Scientist: The target is CutA, a bacterial divalent-cation tolerance protein: MRFVVFITVPDEETGVKIARWLVEKKLAACINIIPISKSVYIWKGKVEEHPEFLLVVKTKEKVFDMLKEEVEKIHPYTVPEIIGFEIKKSAEKYANWWDEIIPD

The starting binder is an antibody Fv: VH: EVQLVESGGGLVQPGGSLRLSCAASGFTIGDYYMHWVRQAPGKGLEWVARIDPEEGTTRYADSVKGRFTISADTSKNTAYLQMNSLRAEDTAVYYCARVDTSGPPSPYVFDYWGQGTLVTVSS VL: DIQMTQSPSSLSASVGDRVTITCRASQDTNAPTDLLLAWYQQKPGKAPKLLIYWKNRLQSGVPSRFSGSGSGTDFTLTISSLQPEDFATYYCQQRWGDSWTFGQGTKVEIK

This is the structural model for those sequences.
Amino acid sequence: MRFVVFITVPDEETGVKIARWLVEKKLAACINIIPISKSVYIWKGKVEEHPEFLLVVKTKEKVFDMLKEEVEKIHPYTVPEIIGFEIKKSAEKYANWWDEIIPD
Amino acid sequence: EVQLVESGGGLVQPGGSLRLSCAASGFTIGDYYMHWVRQAPGKGLEWVARIDPEEGTTRYADSVKGRFTISADTSKNTAYLQMNSLRAEDTAVYYCARVDTSGPPSPYVFDYWGQGTLVTVSS
Amino acid sequence: DIQMTQSPSSLSASVGDRVTITCRASQDTNAPTDLLLAWYQQKPGKAPKLLIYWKNRLQSGVPSRFSGSGSGTDFTLTISSLQPEDFATYYCQQRWGDSWTFGQGTKVEIK
Repeated sequence: MRFVVFITVPDEETGVKIARWLVEKKLAACINIIPISKSVYIWKGKVEEHPEFLLVVKTKEKVFDMLKEEVEKIHPYTVPEIIGFEIKKSAEKYANWWDEIIPD
Repeated sequence: EVQLVESGGGLVQPGGSLRLSCAASGFTIGDYYMHWVRQAPGKGLEWVARIDPEEGTTRYADSVKGRFTISADTSKNTAYLQMNSLRAEDTAVYYCARVDTSGPPSPYVFDYWGQGTLVTVSS
Repeated sequence: DIQMTQSPSSLSASVGDRVTITCRASQDTNAPTDLLLAWYQQKPGKAPKLLIYWKNRLQSGVPSRFSGSGSGTDFTLTISSLQPEDFATYYCQQRWGDSWTFGQGTKVEIK
């Protein structure tokens, strides 16, 4: 089952390094790195805001646990955002390429 | 305000046991990973163990696996280290330290340390 | 299994000097470990105190004369103008998963 995983990181350099790490390990077919202009959250009882980066990870459900473990090893946050979404539909040629990179 | 107070150190013979306590105040240990880090006399720092008091999951350094058990009691806001089969090389000051887990942006670092308790393993 | 090697093991300096301490990690792969690097200060008989996290971010309350830098396997702590309260032992530390490795320490002494 094809999965898209969101991972939030503190800066672009970290995002690029994690993205390369995951692709080289074949835990992701492709990763987009997207600037987040501001993340807004409560931390230690106060509303905080700061910029971050989002990794949009194209992968498979069967490798999610391994992907999560690899990210947790190297992620600078104690409680990193690692959330997965099932893909219902895709353009056929793109899905075929995805399946070639990460076989079922 | 924030305090970590270690206790339970002392002199023990090789093969003996000790239980260390780390009493926390000024914060709730359920919002933190609790760690033990030790320092042999005149030596550097060595990580020993970690517990997530909320989930109960634990991790250990290879040098102590099977001999040491970390635990936590959130109702007493206290972490513990049960040390069994002690060896001379376990002689150290044992520090309790915390890692903030209260939100995603928390850096995975030891942001506060107790003052330590000395464990001496000697015949 | 990561080893952290600090250099020098000790140094003597005067108040006002610029001090540089280096730390080398044994792991030299493409691993994205730069932000897993921290620096701690320890005075005699005291617990360690966090100075720098994520390679170059100052912990709250740490004076701006402290700075961190580096990439890959080579990292540096710099004290731009040494003060009397900075005479201490400094440790680098890197995390890999739940594995925490400290350097052997660098003692900064009064000349």

Where do they meet?

Colleague: All structures and outcomes here are computed predictions, not measurements. Numbering runs sequentially along each chain; binder residues are marked heavy or light, and the rest are the target's. Heavy CDR3 lies along the loop carrying Pro76, Tyr77 and Thr78, and reaches Tyr41, Trp43 and Lys44. The light chain covers helical residues including Lys17, Trp21, Lys73 and Ile74. This design is our first baseline.

Scientist: Does binding survive heavy Val99Ser, heavy Tyr108Leu, heavy Asp111Glu and light Ala31Leu intact?

Colleague: No, it is predicted to weaken sharply. In the baseline, heavy Val99 and heavy Tyr108 rest against Thr78, heavy Asp111 grazes Lys44, and light Ala31 meets Trp21. The variant cannot be placed reliably, and no single swap can take the blame.

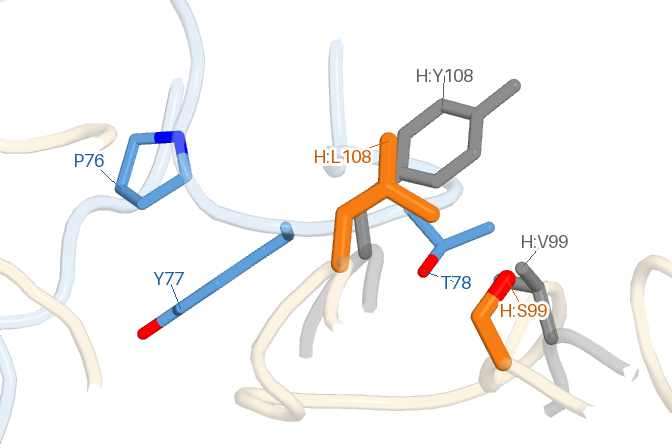
Heavy Tyr108Leu and Val99Ser near target Pro76, Tyr77 and Thr78, with old side chains gray, new ones orange and target residues blue. Dashes in these pictures mark polar contacts in a single prediction; the discussion ignores those that don't recur across predictions.

Scientist: True or false: with light Trp96Thr, the binder no longer binds as well as the baseline.

Colleague: False; predicted binding is about the same, so the baseline stays. The tryptophan in light CDR3 lies against Trp21, Lys73 and Ile74, whereas threonine only brushes Lys73. The large ring appears dispensable.

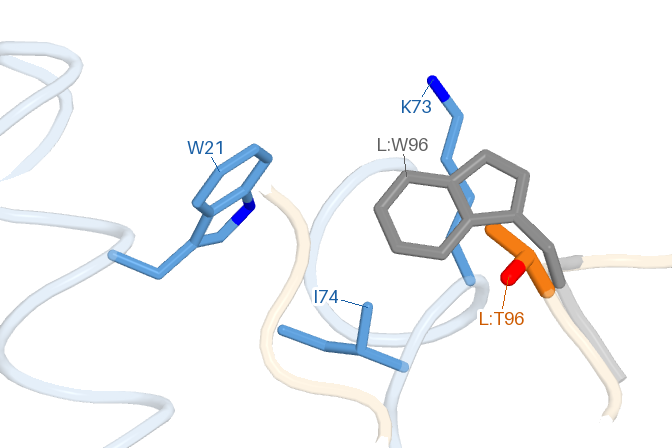
Light Trp96Thr beside target Trp21, Lys73 and Ile74.

Scientist: Would light Gly97Leu, next door, help or hurt?

Colleague: Hurt, the prediction says. Glycine makes a backbone-to-backbone hydrogen bond with Lys73, and with leucine no dependable binding arrangement emerges. A bulky side chain may fit this stretch poorly.

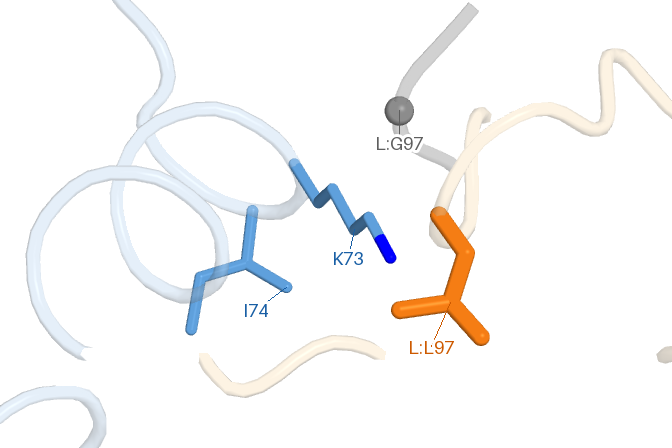
Light Gly97Leu beside target Lys73 and Ile74.

Scientist: Should I prioritize making a binder with heavy Ser102Lys, heavy Pro104Asp, heavy Tyr108Leu and light Gly97Leu?

Colleague: No, expected binding falls steeply. Heavy Ser102 starts out skimming Trp43 and Lys44, and heavy Pro104 skims Tyr77 and Val79; the other two positions bond to target backbone. The new contacts are too uncertain to describe. Light Gly97Leu hurts alone, but the others' shares are unknown.

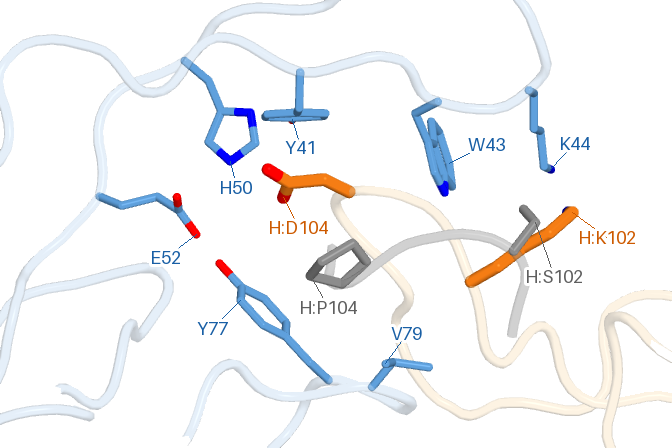
Heavy Pro104Asp and Ser102Lys, overlaid on the baseline's pose, near target Trp43, Lys44, Tyr77 and Val79.

Scientist: If we swap in heavy Thr101His, does the binder hold on any differently?

Colleague: Not really; the modelled hold is much the same, and we keep threonine. It sits against Thr78, while histidine only grazes Thr78 and Val79. Heavy Tyr33 and heavy Pro107 also lose their Thr78 contacts, apparently at little cost.

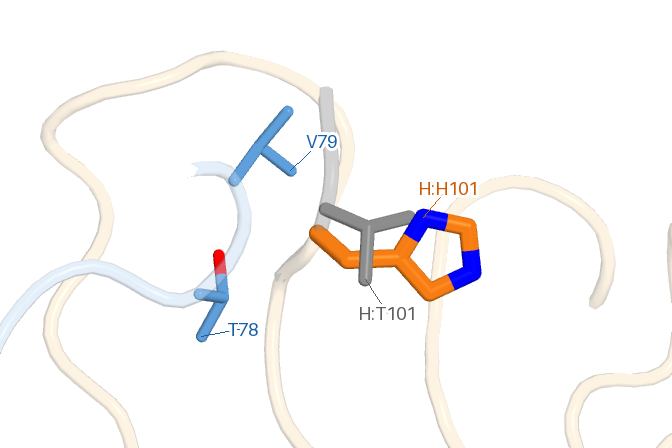
Heavy Thr101His beside target Thr78 and Val79.

Scientist: Does heavy Pro105Arg compromise binding relative to the baseline?

Colleague: No, it's a large predicted improvement and becomes the baseline. Proline in this CDR3 position rests on Tyr41. Arginine keeps that contact, extends to Tyr77 and forms a salt bridge with Glu52, so its length and positive charge probably both suit this patch. Heavy Tyr32 also gains a hydrogen bond to Lys44 and heavy Pro104 settles against Tyr41, though heavy Ser106 loses its bond to Trp43.

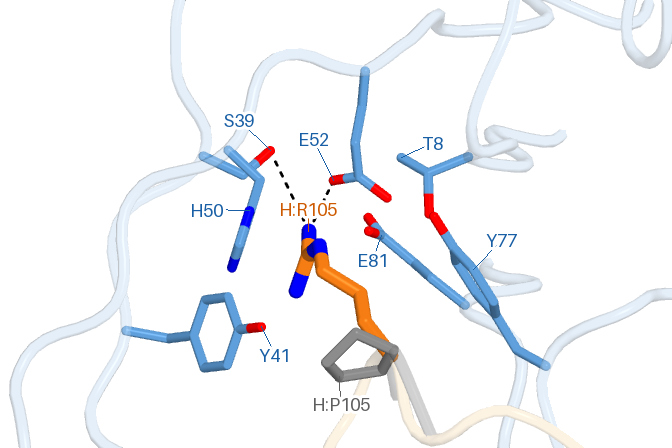
Heavy Pro105Arg among target Tyr41, His50, Glu52 and Tyr77.

Scientist: Does binding survive heavy Tyr108Gly intact?

Colleague: No, computed binding weakens. Glycine preserves the backbone hydrogen bond with Pro76 but has no ring to lay against Tyr77 and Thr78. Lost packing, and perhaps a floppier loop, could explain the drop.

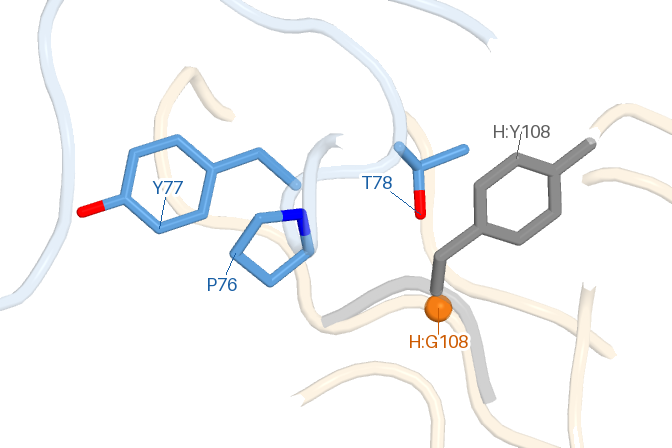
Heavy Tyr108Gly beside target Pro76, Tyr77 and Thr78.

Scientist: True or false: with heavy Arg105Lys, heavy Tyr108Trp, light Ala31Leu and light Arg95Glu, binding falls short of the baseline.

Colleague: True, it is predicted to bind less well. Lysine retains the Glu52 salt bridge, tryptophan still covers Tyr77 and Thr78, and leucine still meets Trp21. Glutamate, however, loses light Arg95's hydrogen bonds to the backbone of Lys73 and His75. A carboxylate cannot donate such bonds, making it a plausible culprit, though this trial doesn't isolate it.

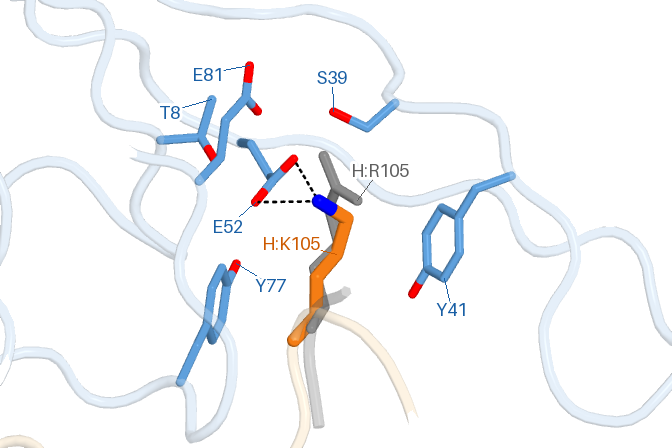
Heavy Arg105Lys among target Tyr41, Glu52 and Tyr77.

Scientist: Would heavy Gly103Trp help or hurt the interaction?

Colleague: Hurt, as modelled. Glycine hardly reaches Trp43 and Val79, while tryptophan presses against Tyr41 and Trp43. But heavy Tyr32 and heavy Asp100 let go of Lys44, and heavy Ser102 loses a hydrogen bond to Trp43. Fitting the ring in seems to cost more than it earns.

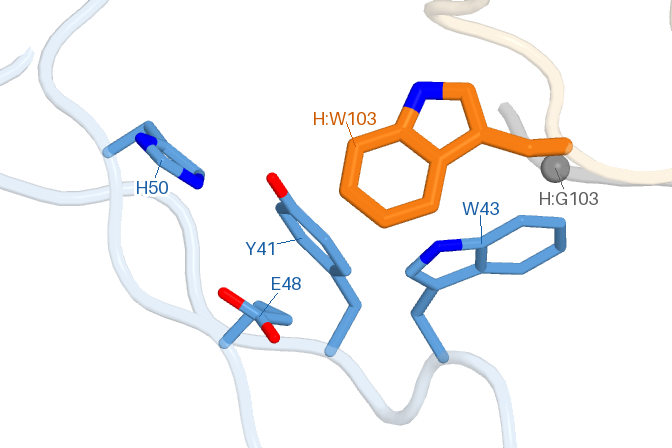
Heavy Gly103Trp near target Tyr41 and Trp43.

Scientist: Should I prioritize light Trp54Gln?

Colleague: No, move it down the list; predicted binding falls. This light CDR2 tryptophan contacts Pro10, Pro76 and Tyr77 and hydrogen-bonds to Pro76's backbone. Glutamine keeps only the packing against Pro76, suggesting that these target rings favor a broad aromatic partner.

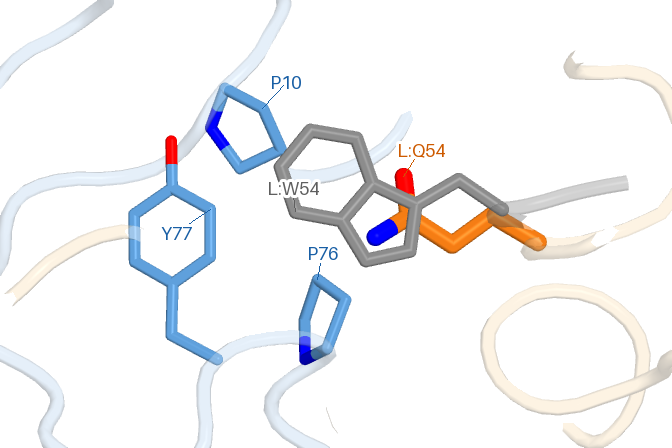
Light Trp54Gln beside target Pro10, Pro76 and Tyr77.

Scientist: If we swap in light Leu36Lys, does the hold change?

Colleague: Yes, it is expected to loosen. Leucine, in light CDR1, leans on Ile74. Lysine lies along Ile74, His75 and Pro76 and bonds to the backbone of Glu72, Lys73 and His75, while heavy Tyr108 loses Tyr77 and light Leu35 loses Pro76. Burying a charge and disturbing neighbors may outweigh the added bonds.

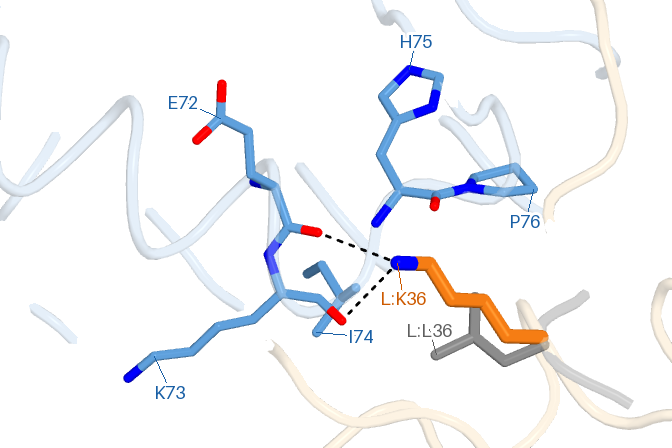
Light Leu36Lys along target Glu72 through Pro76.

Scientist: Do heavy Val99Gln, heavy Arg105Pro, light Leu36Gln and light Trp96Tyr together compromise binding?

Colleague: Yes, in the prediction they do. Heavy Gln99 has less contact with Thr78 than valine, light Gln36 adds bonds to the backbone of Ile74 and His75, and light Tyr96 gives up Trp21. Restoring proline removes the Glu52 salt bridge, a likely contributor given the earlier single swap there.

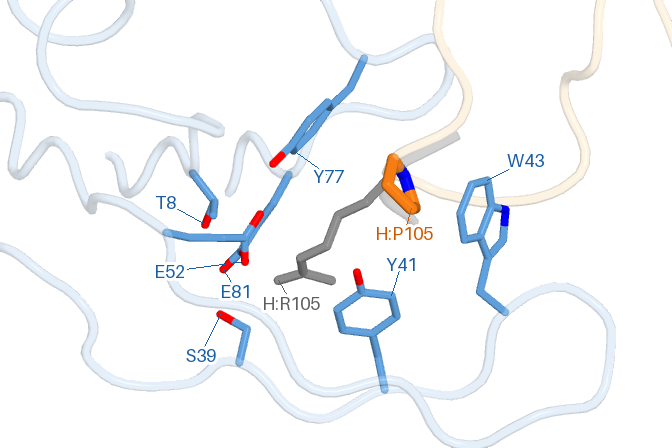
Heavy Arg105Pro among target Tyr41, Trp43, Glu52 and Tyr77.

Scientist: Does binding survive heavy Asp100Met, heavy Ser106Arg, light Leu36Arg and light Gly97Asp intact?

Colleague: No, computed binding weakens greatly. Methionine forfeits aspartate's salt bridge with Lys44, although heavy Arg106 gains one with Glu48. Light Arg36 brings charge against Ile74, and light Asp97 keeps the backbone bond with Lys73. The lost bridge or the charge on a nonpolar surface might be responsible, but the effects can't be separated.

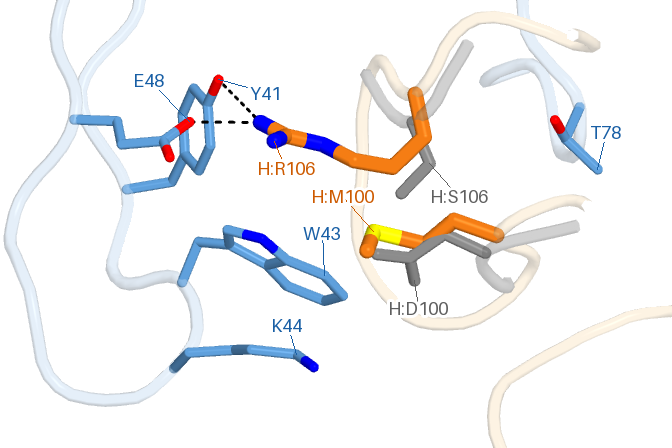
Heavy Ser106Arg and Asp100Met near target Trp43, Lys44, Glu48 and Thr78.

Scientist: True or false: with light Trp96Tyr alone, the binder no longer matches the baseline's binding.

Colleague: False; it is predicted to bind better, and this becomes the baseline. Tyrosine keeps Lys73 and Ile74 while releasing Trp21. Elsewhere, light Asp34 settles against Lys17 and light Arg57 regains a salt bridge with Asp11, though light Lys55 nears the like-charged Lys17. A smaller ring may let the light chain seat better while preserving packing that threonine lacks.

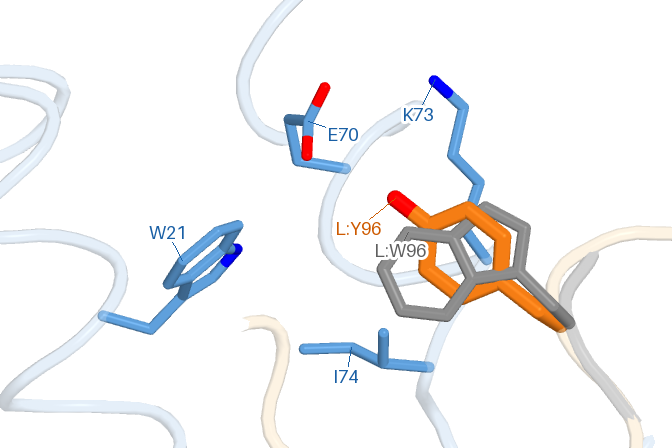
Light Trp96Tyr beside target Trp21, Lys73 and Ile74.

Scientist: Would heavy Thr101Ala, heavy Ser106Ala, heavy Tyr108His and heavy Phe110Met help or hurt?

Colleague: Help, by the prediction, and all four carry forward. Heavy Ala101 has less contact with Thr78 than threonine. Heavy Ala106 keeps serine's backbone bonds to Thr78 and adds packing against Trp43. Histidine preserves tyrosine's contacts and adds a bond from its backbone to Thr78. Neither residue at heavy 110 steadily touches the target. The loop may fit more snugly, but the credit belongs to the group.

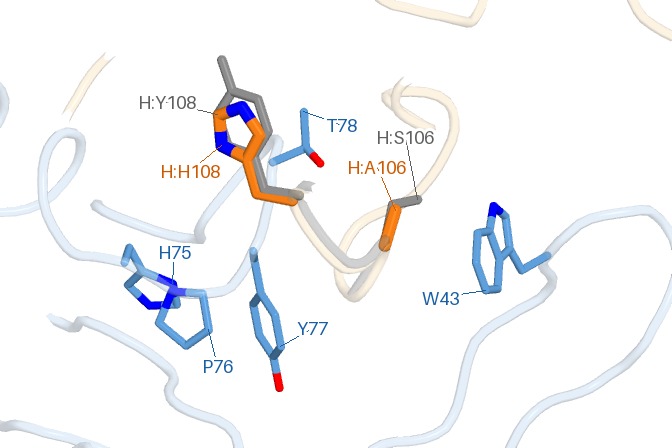
Heavy Tyr108His and Ser106Ala near target Trp43, Pro76, Tyr77 and Thr78.

Scientist: Which design comes out best overall?

Colleague: The one combining those four swaps with heavy Pro105Arg and light Trp96Tyr. Its interface is confidently modelled, and its predicted binding is far better than the starting design's. Its sequence is: VH: EVQLVESGGGLVQPGGSLRLSCAASGFTIGDYYMHWVRQAPGKGLEWVARIDPEEGTTRYADSVKGRFTISADTSKNTAYLQMNSLRAEDTAVYYCARVDASGPRAPHVMDYWGQGTLVTVSS VL: DIQMTQSPSSLSASVGDRVTITCRASQDTNAPTDLLLAWYQQKPGKAPKLLIYWKNRLQSGVPSRFSGSGSGTDFTLTISSLQPEDFATYYCQQRYGDSWTFGQGTKVEIK

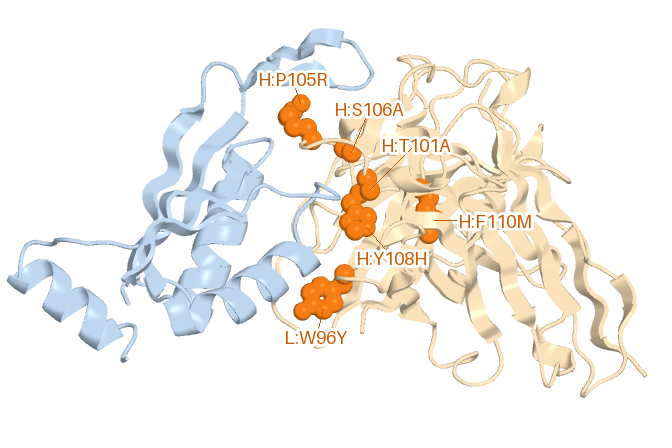
The final complex, with the target pale blue, the binder pale orange and side chains that differ from the start as orange spheres.

Scientist: So what does this target want from a binder?

Colleague: The predictions favor a heavy CDR3 whose backbone bonds to Pro76 and Thr78, with arginine at heavy 105 reaching Glu52 and a ring at heavy 108 against Tyr77 and Thr78. The favored design also keeps heavy Asp100 paired with Lys44 and a small residue at heavy 106. On the light chain, the predictions prefer tryptophan at 54, leucine at 36, tyrosine at 96 and, less certainly, arginine at 95. They argue against bulk at heavy 103, leucine at light 97 and positive charge at light 36, and against adding contacts at the expense of those around Lys44 and Pro76.